# Fitting a nanobody to the copper chaperone CopZ

A small protein surface mixes charged side chains, nonpolar patches and backbone groups that are already solvated. A binder has to cover the nonpolar parts while replacing the hydrogen bonds it takes from water. The target here is the copper chaperone CopZ from Bacteroidota, possibly one domain of it, and the binder is a 124-residue nanobody.

Target sequence: MKTIIEIQNLKCGGCEKTITDNLSKIAGVSDVVVDHETSTVNLEYVSEDSLRKVIEKLSKLGYPVTGEKNDIGKKATSYVSCMIGKITS

Starting nanobody: QVQLQESGGGLVQAGGSLRLSCATSTHLSSLEAVAWFRQAPGKEREFVAVLYIESGSTDYANSVKNRFTISRDNAKNTVYLQMNSLKPEDTAVYYCAAFQLVSRFGVRLLQTNWGQGTQVTVSS

Co-folded model of the target and the binder:
Amino acid sequence: MKTIIEIQNLKCGGCEKTITDNLSKIAGVSDVVVDHETSTVNLEYVSEDSLRKVIEKLSKLGYPVTGEKNDIGKKATSYVSCMIGKITS
Amino acid sequence: QVQLQESGGGLVQAGGSLRLSCATSTHLSSLEAVAWFRQAPGKEREFVAVLYIESGSTDYANSVKNRFTISRDNAKNTVYLQMNSLKPEDTAVYYCAAFQLVSRFGVRLLQTNWGQGTQVTVSS
Repeated sequence: MKTIIEIQNLKCGGCEKTITDNLSKIAGVSDVVVDHETSTVNLEYVSEDSLRKVIEKLSKLGYPVTGEKNDIGKKATSYVSCMIGKITS
Repeated sequence: QVQLQESGGGLVQAGGSLRLSCATSTHLSSLEAVAWFRQAPGKEREFVAVLYIESGSTDYANSVKNRFTISRDNAKNTVYLQMNSLKPEDTAVYYCAAFQLVSRFGVRLLQTNWGQGTQVTVSS
């Protein structure tokens, strides 16, 4: 199962490797890609527990997931377009 | 979790037509988009077409523009891919994918679910 997650505090490309390395260690998580331009993480996960651990790890690393108060519904078309691009690369 | 079932694949002569169906386990209005992808043997999976549910907007890969049309039937919770003027290079397994906004652990995220695929073979 693939997801795109909007995160906070992403400032530079060096942070992308830290996020990728730490998330890839989580059991049931694969294909982790960080997009600095949109402040998003794309990944594949196998269970709700794996997803929970991703969200907790991002908070611990200092890149907490953007909460439900944001306008993510208004950005859904652009996020779908982003995921399609990553699927086909 | 949304479940997807593709159908309508088969063997067809070059220049022929097929219509693929993607039946979803949920009302289409609960989805952000439904898309078609394809994968030929030994190749990477590639984008074919997308339908954005709320707006009705569509987009296509350049290789299928003006030959393929994505559409929907809300009453049947089904998205279609009409494939015309088929070429041997269209031979692939075709997958549909649904994109849904979900709430998990106090956050909203975009989730993708896949069907198992349907084979399309275009003979010369």

All structures and binding outcomes below are calculated, not measured. Residues are numbered sequentially along each chain, not by an antibody scheme. Substitutions are always in the binder, and the parent is the best design so far.

## Round 1

Val107Leu and Arg108Tyr both fall in CDR3. The starting design has no reliable pose, so neither old residue has known contacts.

The prediction is about level with the parent. The variant also lacks a dependable pose, and neither substitution is kept.

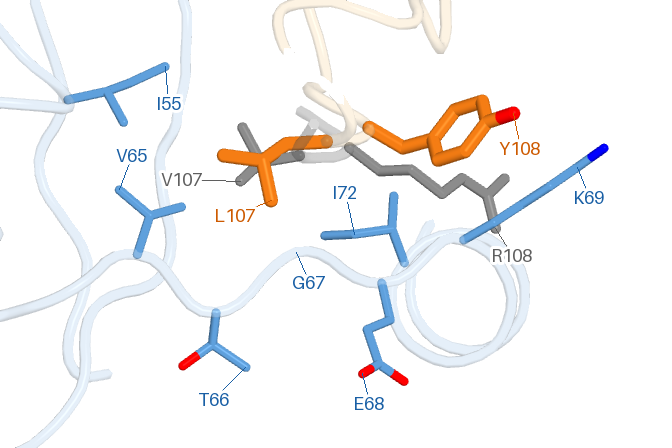
Val107Leu and Arg108Tyr with target Ile55, Val65, Glu68, Lys69 and Ile72 (old side chains gray, new orange, target blue). These views use one predicted model apiece and draw its polar contacts as dashes; the text follows the consensus of the predictions, so the two can differ.

## Round 2

Phe105Leu and Thr112Tyr change two other CDR3 residues, again with no established contacts.

The pair comes out ahead in the prediction and becomes the parent. A defined pose appears, with Leu105 against the target helix at Glu48, Leu51, Arg52 and Ile55. Tyr112 forms a backbone-to-backbone hydrogen bond with target Lys2 and lies against Lys2, Met83 and Ile87. The two may anchor separate parts of the loop, but their contributions cannot be separated.

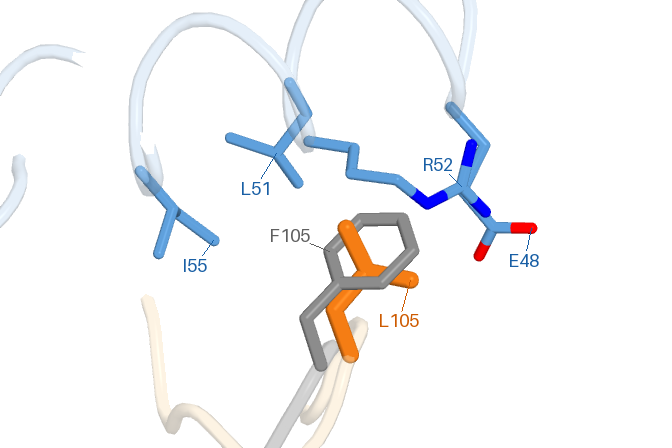
Phe105Leu with target Glu48, Leu51, Arg52 and Ile55.

## Round 3

Leu105Arg replaces the helix contact, and Leu109Tyr replaces a CDR3 leucine touching target Thr3, Ile5 and Leu51.

The variant underperforms badly in silico, and the pose becomes uncertain. Arginine could repel target Arg52, or tyrosine could crowd a site suited to leucine.

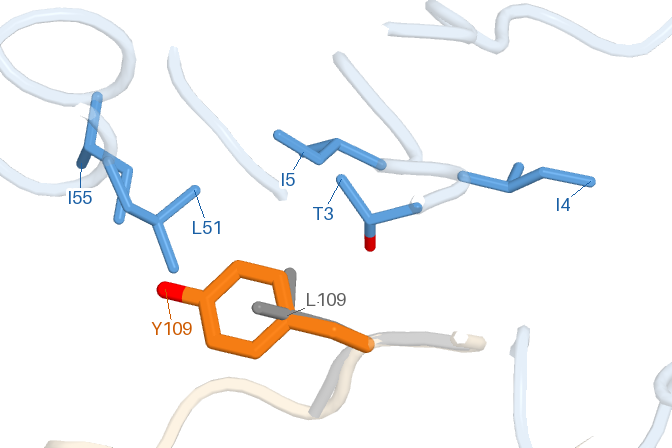
Leu109Tyr with target Thr3, Ile4, Ile5, Leu51 and Ile55.

## Round 4

Leu105Phe returns the original ring to the helix site. It comes with Gln111Phe in CDR3, where glutamine hydrogen-bonds to target Thr3 and Tyr45.

This is expected to be a weaker binder, with no trustworthy pose. Phenylalanine cannot supply glutamine's side-chain hydrogen bonds, though bulk at 105 may also contribute.

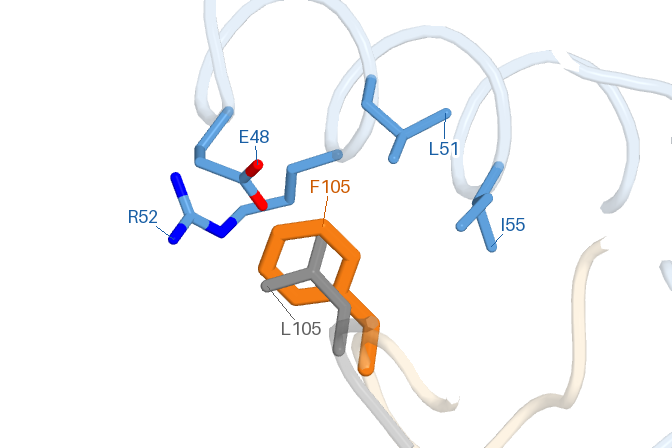
Leu105Phe with target Glu48, Leu51, Arg52 and Ile55.

## Round 5

Leu105Tyr puts another aromatic at the helix site, while Tyr112Val replaces the ring covering target Lys2, Met83 and Ile87.

The pair comes out behind in the prediction, and docking is unresolved. Both anchors proposed in round 2 change, so either could be responsible.

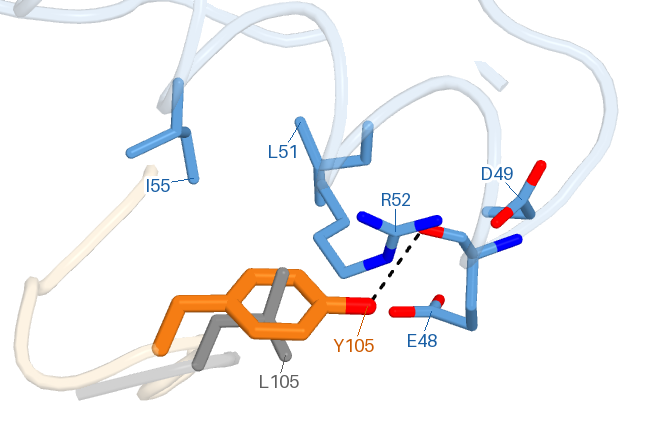
Leu105Tyr with target Glu48, Asp49, Leu51, Arg52 and Ile55.

## Round 6

Arg108Tyr changes a residue now touching target Glu68 and Ile72. Leu110Phe changes a CDR3 residue that pairs with the backbone of target Ile4 and contacts Ile4, Tyr79 and Val80.

The computed result is essentially unchanged, and the parent stays. Tyr108 meets target Lys69, while Phe110 keeps the backbone bond and rests on target Ile72, Ala76 and Tyr79. This region seems to accommodate rings by exchanging one set of contacts for another.

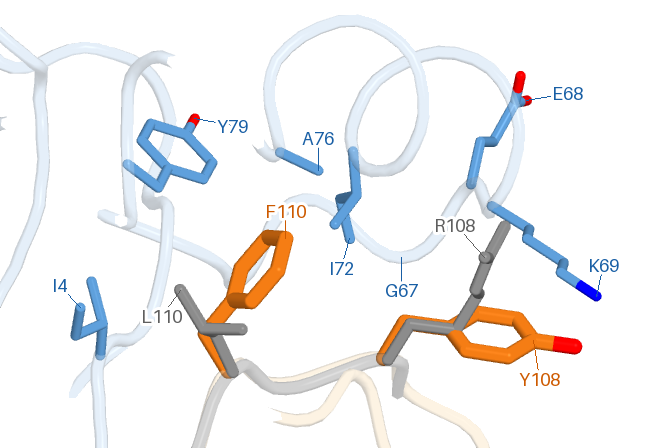
Leu110Phe and Arg108Tyr with target Ile4, Glu68, Lys69, Ile72, Ala76 and Tyr79.

## Round 7

Leu105Glu alone replaces the leucine lying on target Glu48, Leu51, Arg52 and Ile55.

It performs about as well as the parent in silico and is not adopted. Glutamate retains the last three contacts but brings its charge close to target Glu48. Nearby target Arg52 may offset that repulsion, and the position evidently need not be strictly hydrophobic.

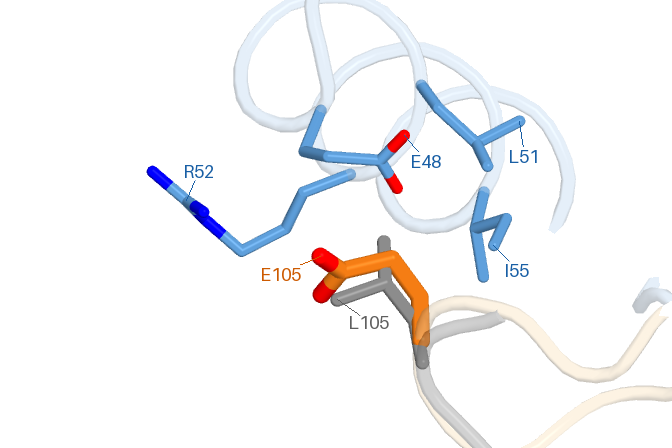
Leu105Glu with target Glu48, Leu51, Arg52 and Ile55.

## Round 8

Val107Glu alters the contact with target Val65, and Tyr112Val again removes the ring from target Lys2, Met83 and Ile87.

The combination is computed to be unfavorable, leaving no credible pose. Sharing Tyr112Val with round 5 points toward the missing ring, although a charge beside target Val65 could also be costly.

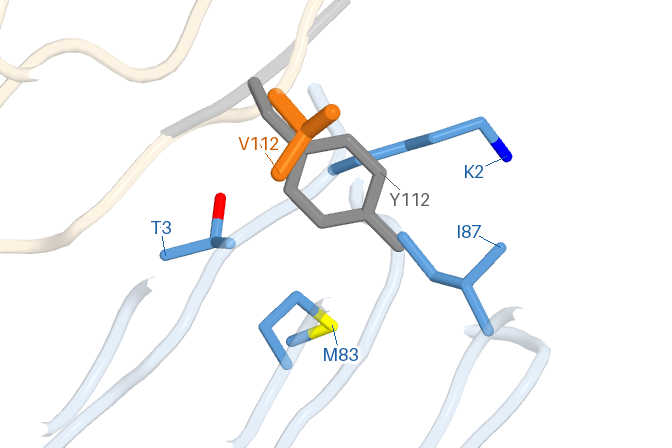
Tyr112Val, laid onto the parent's pose, with target Lys2, Thr3, Met83 and Ile87.

## Round 9

Leu110Val shortens the side chain on target Ile4, Tyr79 and Val80. Tyr112Ala trims the one on target Lys2, Met83 and Ile87.

A weaker binder is expected, and its placement is uncertain. Both backbones could still hydrogen-bond, so reduced side-chain packing is a plausible cause.

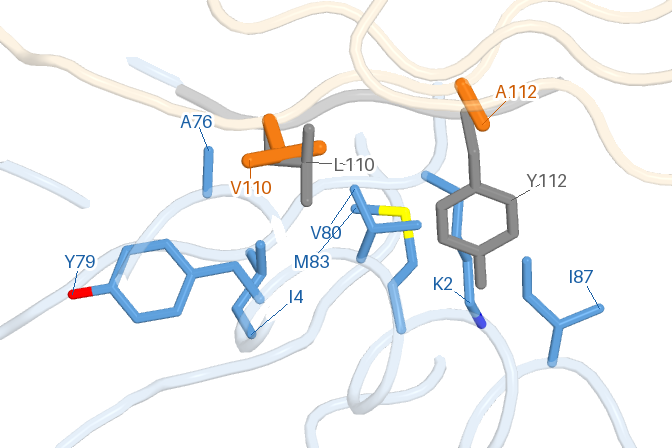
Leu110Val and Tyr112Ala with target Lys2, Ile4, Tyr79, Val80, Met83 and Ile87.

## Round 10

Tyr52Asn moves to CDR2, where the tyrosine sits against target Thr77 and Val80.

The variant comes out far ahead in the prediction and is the new parent. Asn52 only grazes target Gly73 and Thr77. However, binder framework residues Phe37 and Phe47 now reach target Val80, and Phe47 also meets Ser81. Binder Glu32 and Ala33 lose their contacts with this helix, and Phe37 leaves target Ile87. The tyrosine probably kept the framework from settling against the helix.

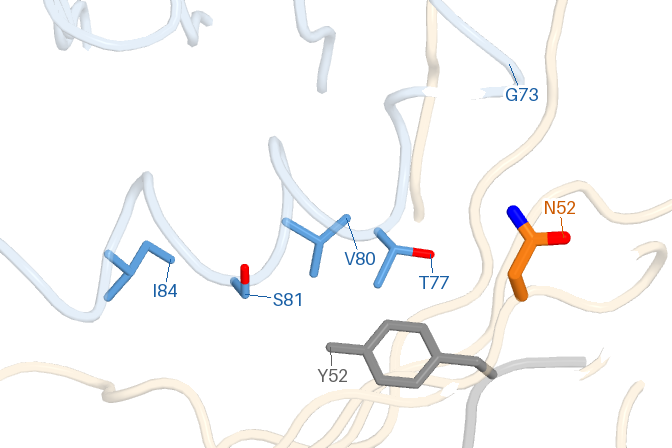
Tyr52Asn with target Gly73, Thr77, Val80, Ser81 and Ile84.

## Round 11

Glu54Gly changes a CDR2 residue without persistent target contact. Arg108Ile replaces a residue that touches target Glu68 and makes a backbone hydrogen bond to Asn70.

The pair outperforms the parent in silico, and both are carried forward. Ile108 nestles against target Gly67, Lys69 and Ile72, while Gly54 makes no lasting contact. A compact nonpolar side chain may suit this patch, but glycine could also help by changing CDR2's shape or charge.

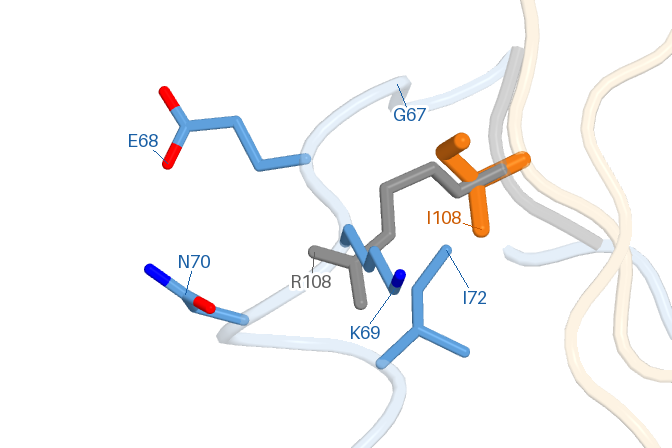
Arg108Ile with target Gly67, Glu68, Lys69, Asn70 and Ile72.

## Round 12

Tyr112Arg is tested alone. In this parent, the tyrosine contacts target Lys2, Thr3, Ile4, Asn42 and Met83, bonds to the Lys2 backbone and hydrogen-bonds to Asn42.

The substitution is computed to be strongly unfavorable, and the pose is no longer reliable. Arginine lacks the aromatic ring and may be repelled by target Lys2.

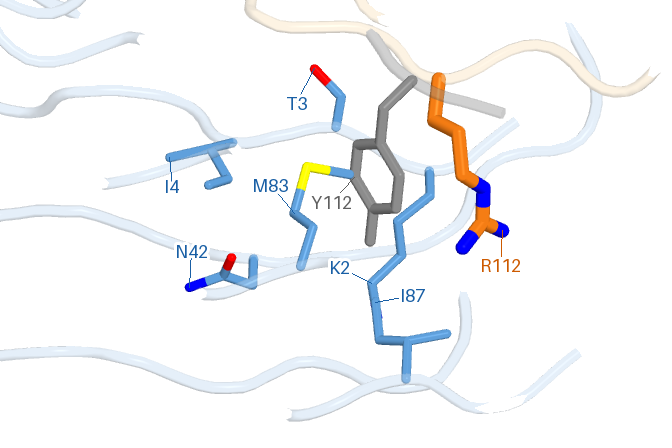
Tyr112Arg with target Lys2, Thr3, Ile4, Asn42, Met83 and Ile87.

## Round 13

Tyr112Phe removes only the hydroxyl from the residue that hydrogen-bonds to target Asn42.

The variant falls far behind in the prediction. Phe112 preserves the backbone bond and packing on target Lys2, Thr3, Ile4 and Met83, but loses Asn42 altogether. Small gains elsewhere do not compensate, suggesting that the hydroxyl's hydrogen bond matters greatly.

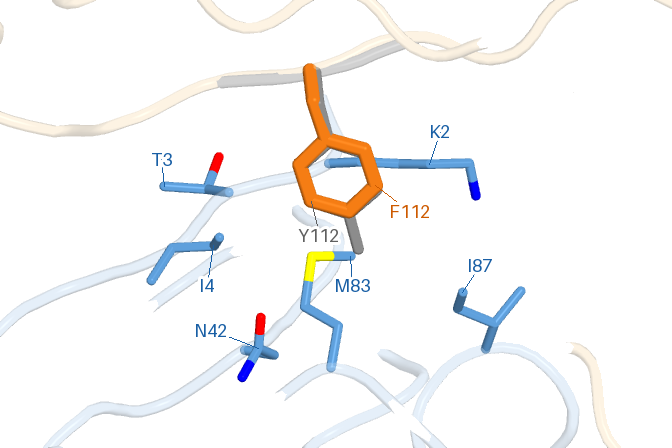
Tyr112Phe with target Lys2, Thr3, Ile4, Asn42, Met83 and Ile87.

## Round 14

Asp59Ser changes a CDR2 residue that only brushes target Thr77 and Ser81.

Predicted binding hardly moves, so the parent is retained. Serine still skims target Thr77, as fits a peripheral position where charge matters little.

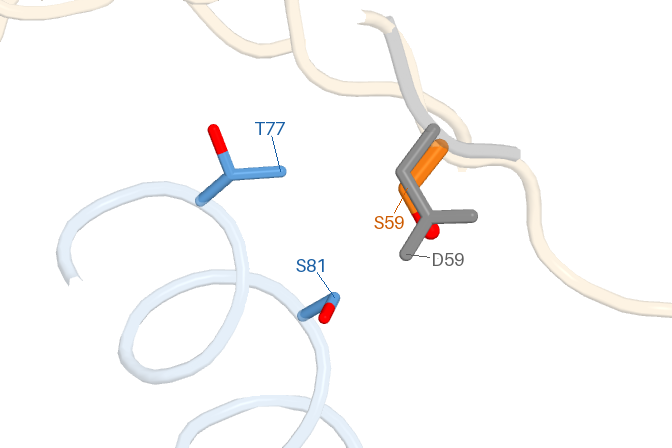
Asp59Ser with target Thr77 and Ser81.

## Round 15

Leu101Arg replaces a CDR3 contact with target Lys69 and Ile72. Tyr112Gln replaces the ring spanning target Lys2, Thr3, Ile4, Asn42 and Met83.

This is expected to be a much weaker binder. Gln112 keeps both hydrogen bonds but packs only on target Lys2 and Ile4, and binder Leu109 and Gln111 lose packing on target Thr3. Arg101 retains target Ile72 but loses Lys69, perhaps through repulsion. Hydrogen bonding without the ring may be insufficient, though Arg101 could share the blame.

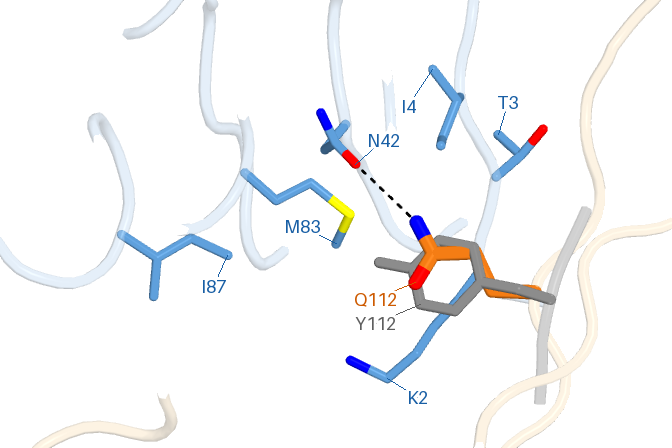
Tyr112Gln with target Lys2, Thr3, Ile4, Asn42, Met83 and Ile87.

## Round 16

Leu110Gly removes the side chain lying on target Ile4, Ala76 and Tyr79.

The variant underperforms by a wide margin in silico. Its backbone bond to target Ile4 survives, but the local packing disappears, and binder Phe47 and Val50 lose target Val80. Leucine probably fills the space between the target's strand and helix and steadies the wider interface.

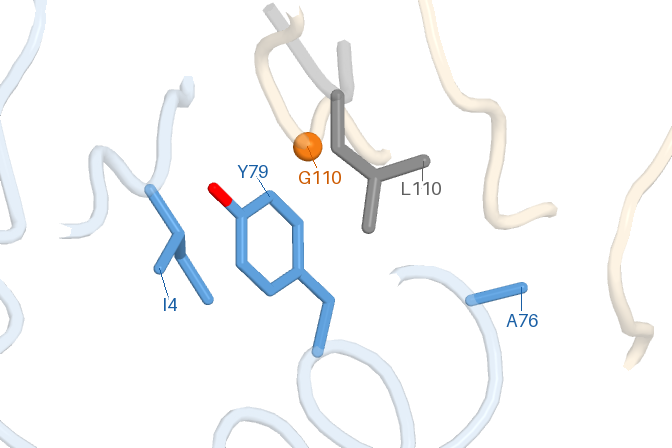
Leu110Gly with target Ile4, Ala76 and Tyr79.

## What the target asks of a binder

The best design is the round 11 parent, carrying Tyr52Asn, Glu54Gly, Phe105Leu, Arg108Ile and Thr112Tyr. It has a confidently modelled interface and comes out far ahead of the start in the prediction.

Final nanobody: QVQLQESGGGLVQAGGSLRLSCATSTHLSSLEAVAWFRQAPGKEREFVAVLNIGSGSTDYANSVKNRFTISRDNAKNTVYLQMNSLKPEDTAVYYCAAFQLVSRLGVILLQYNWGQGTQVTVSS

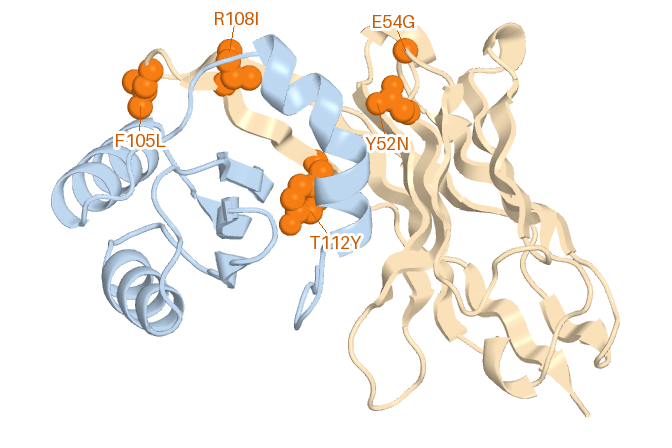
The final complex, with the target pale blue, the binder pale orange and side chains that differ from the start as orange spheres.

The predictions favor a CDR3 that runs along the target's first strand, with binder positions 110 and 112 bonding to the backbone of target Ile4 and Lys2. Position 112 appears to need tyrosine, which both packs broadly and hydrogen-bonds to target Asn42. Position 110 needs nonpolar bulk, such as leucine or possibly phenylalanine.

On the binder, Leu109 and Gln111 add contacts along that strand, while Leu101 and Ile108 cover target Lys69 and Ile72. Position 105 accepts leucine or glutamate against the target's Leu51 helix. Asparagine is favored over tyrosine at 52, apparently letting framework Phe37 and Phe47 reach target Val80.

The models most clearly disfavor replacing Tyr112, stripping the side chain from 110 and keeping tyrosine at 52. Aromatics at 105, 109 or 111, arginine at 101 or 105 and glutamate at 107 also warrant caution, although each was tried only alongside another substitution.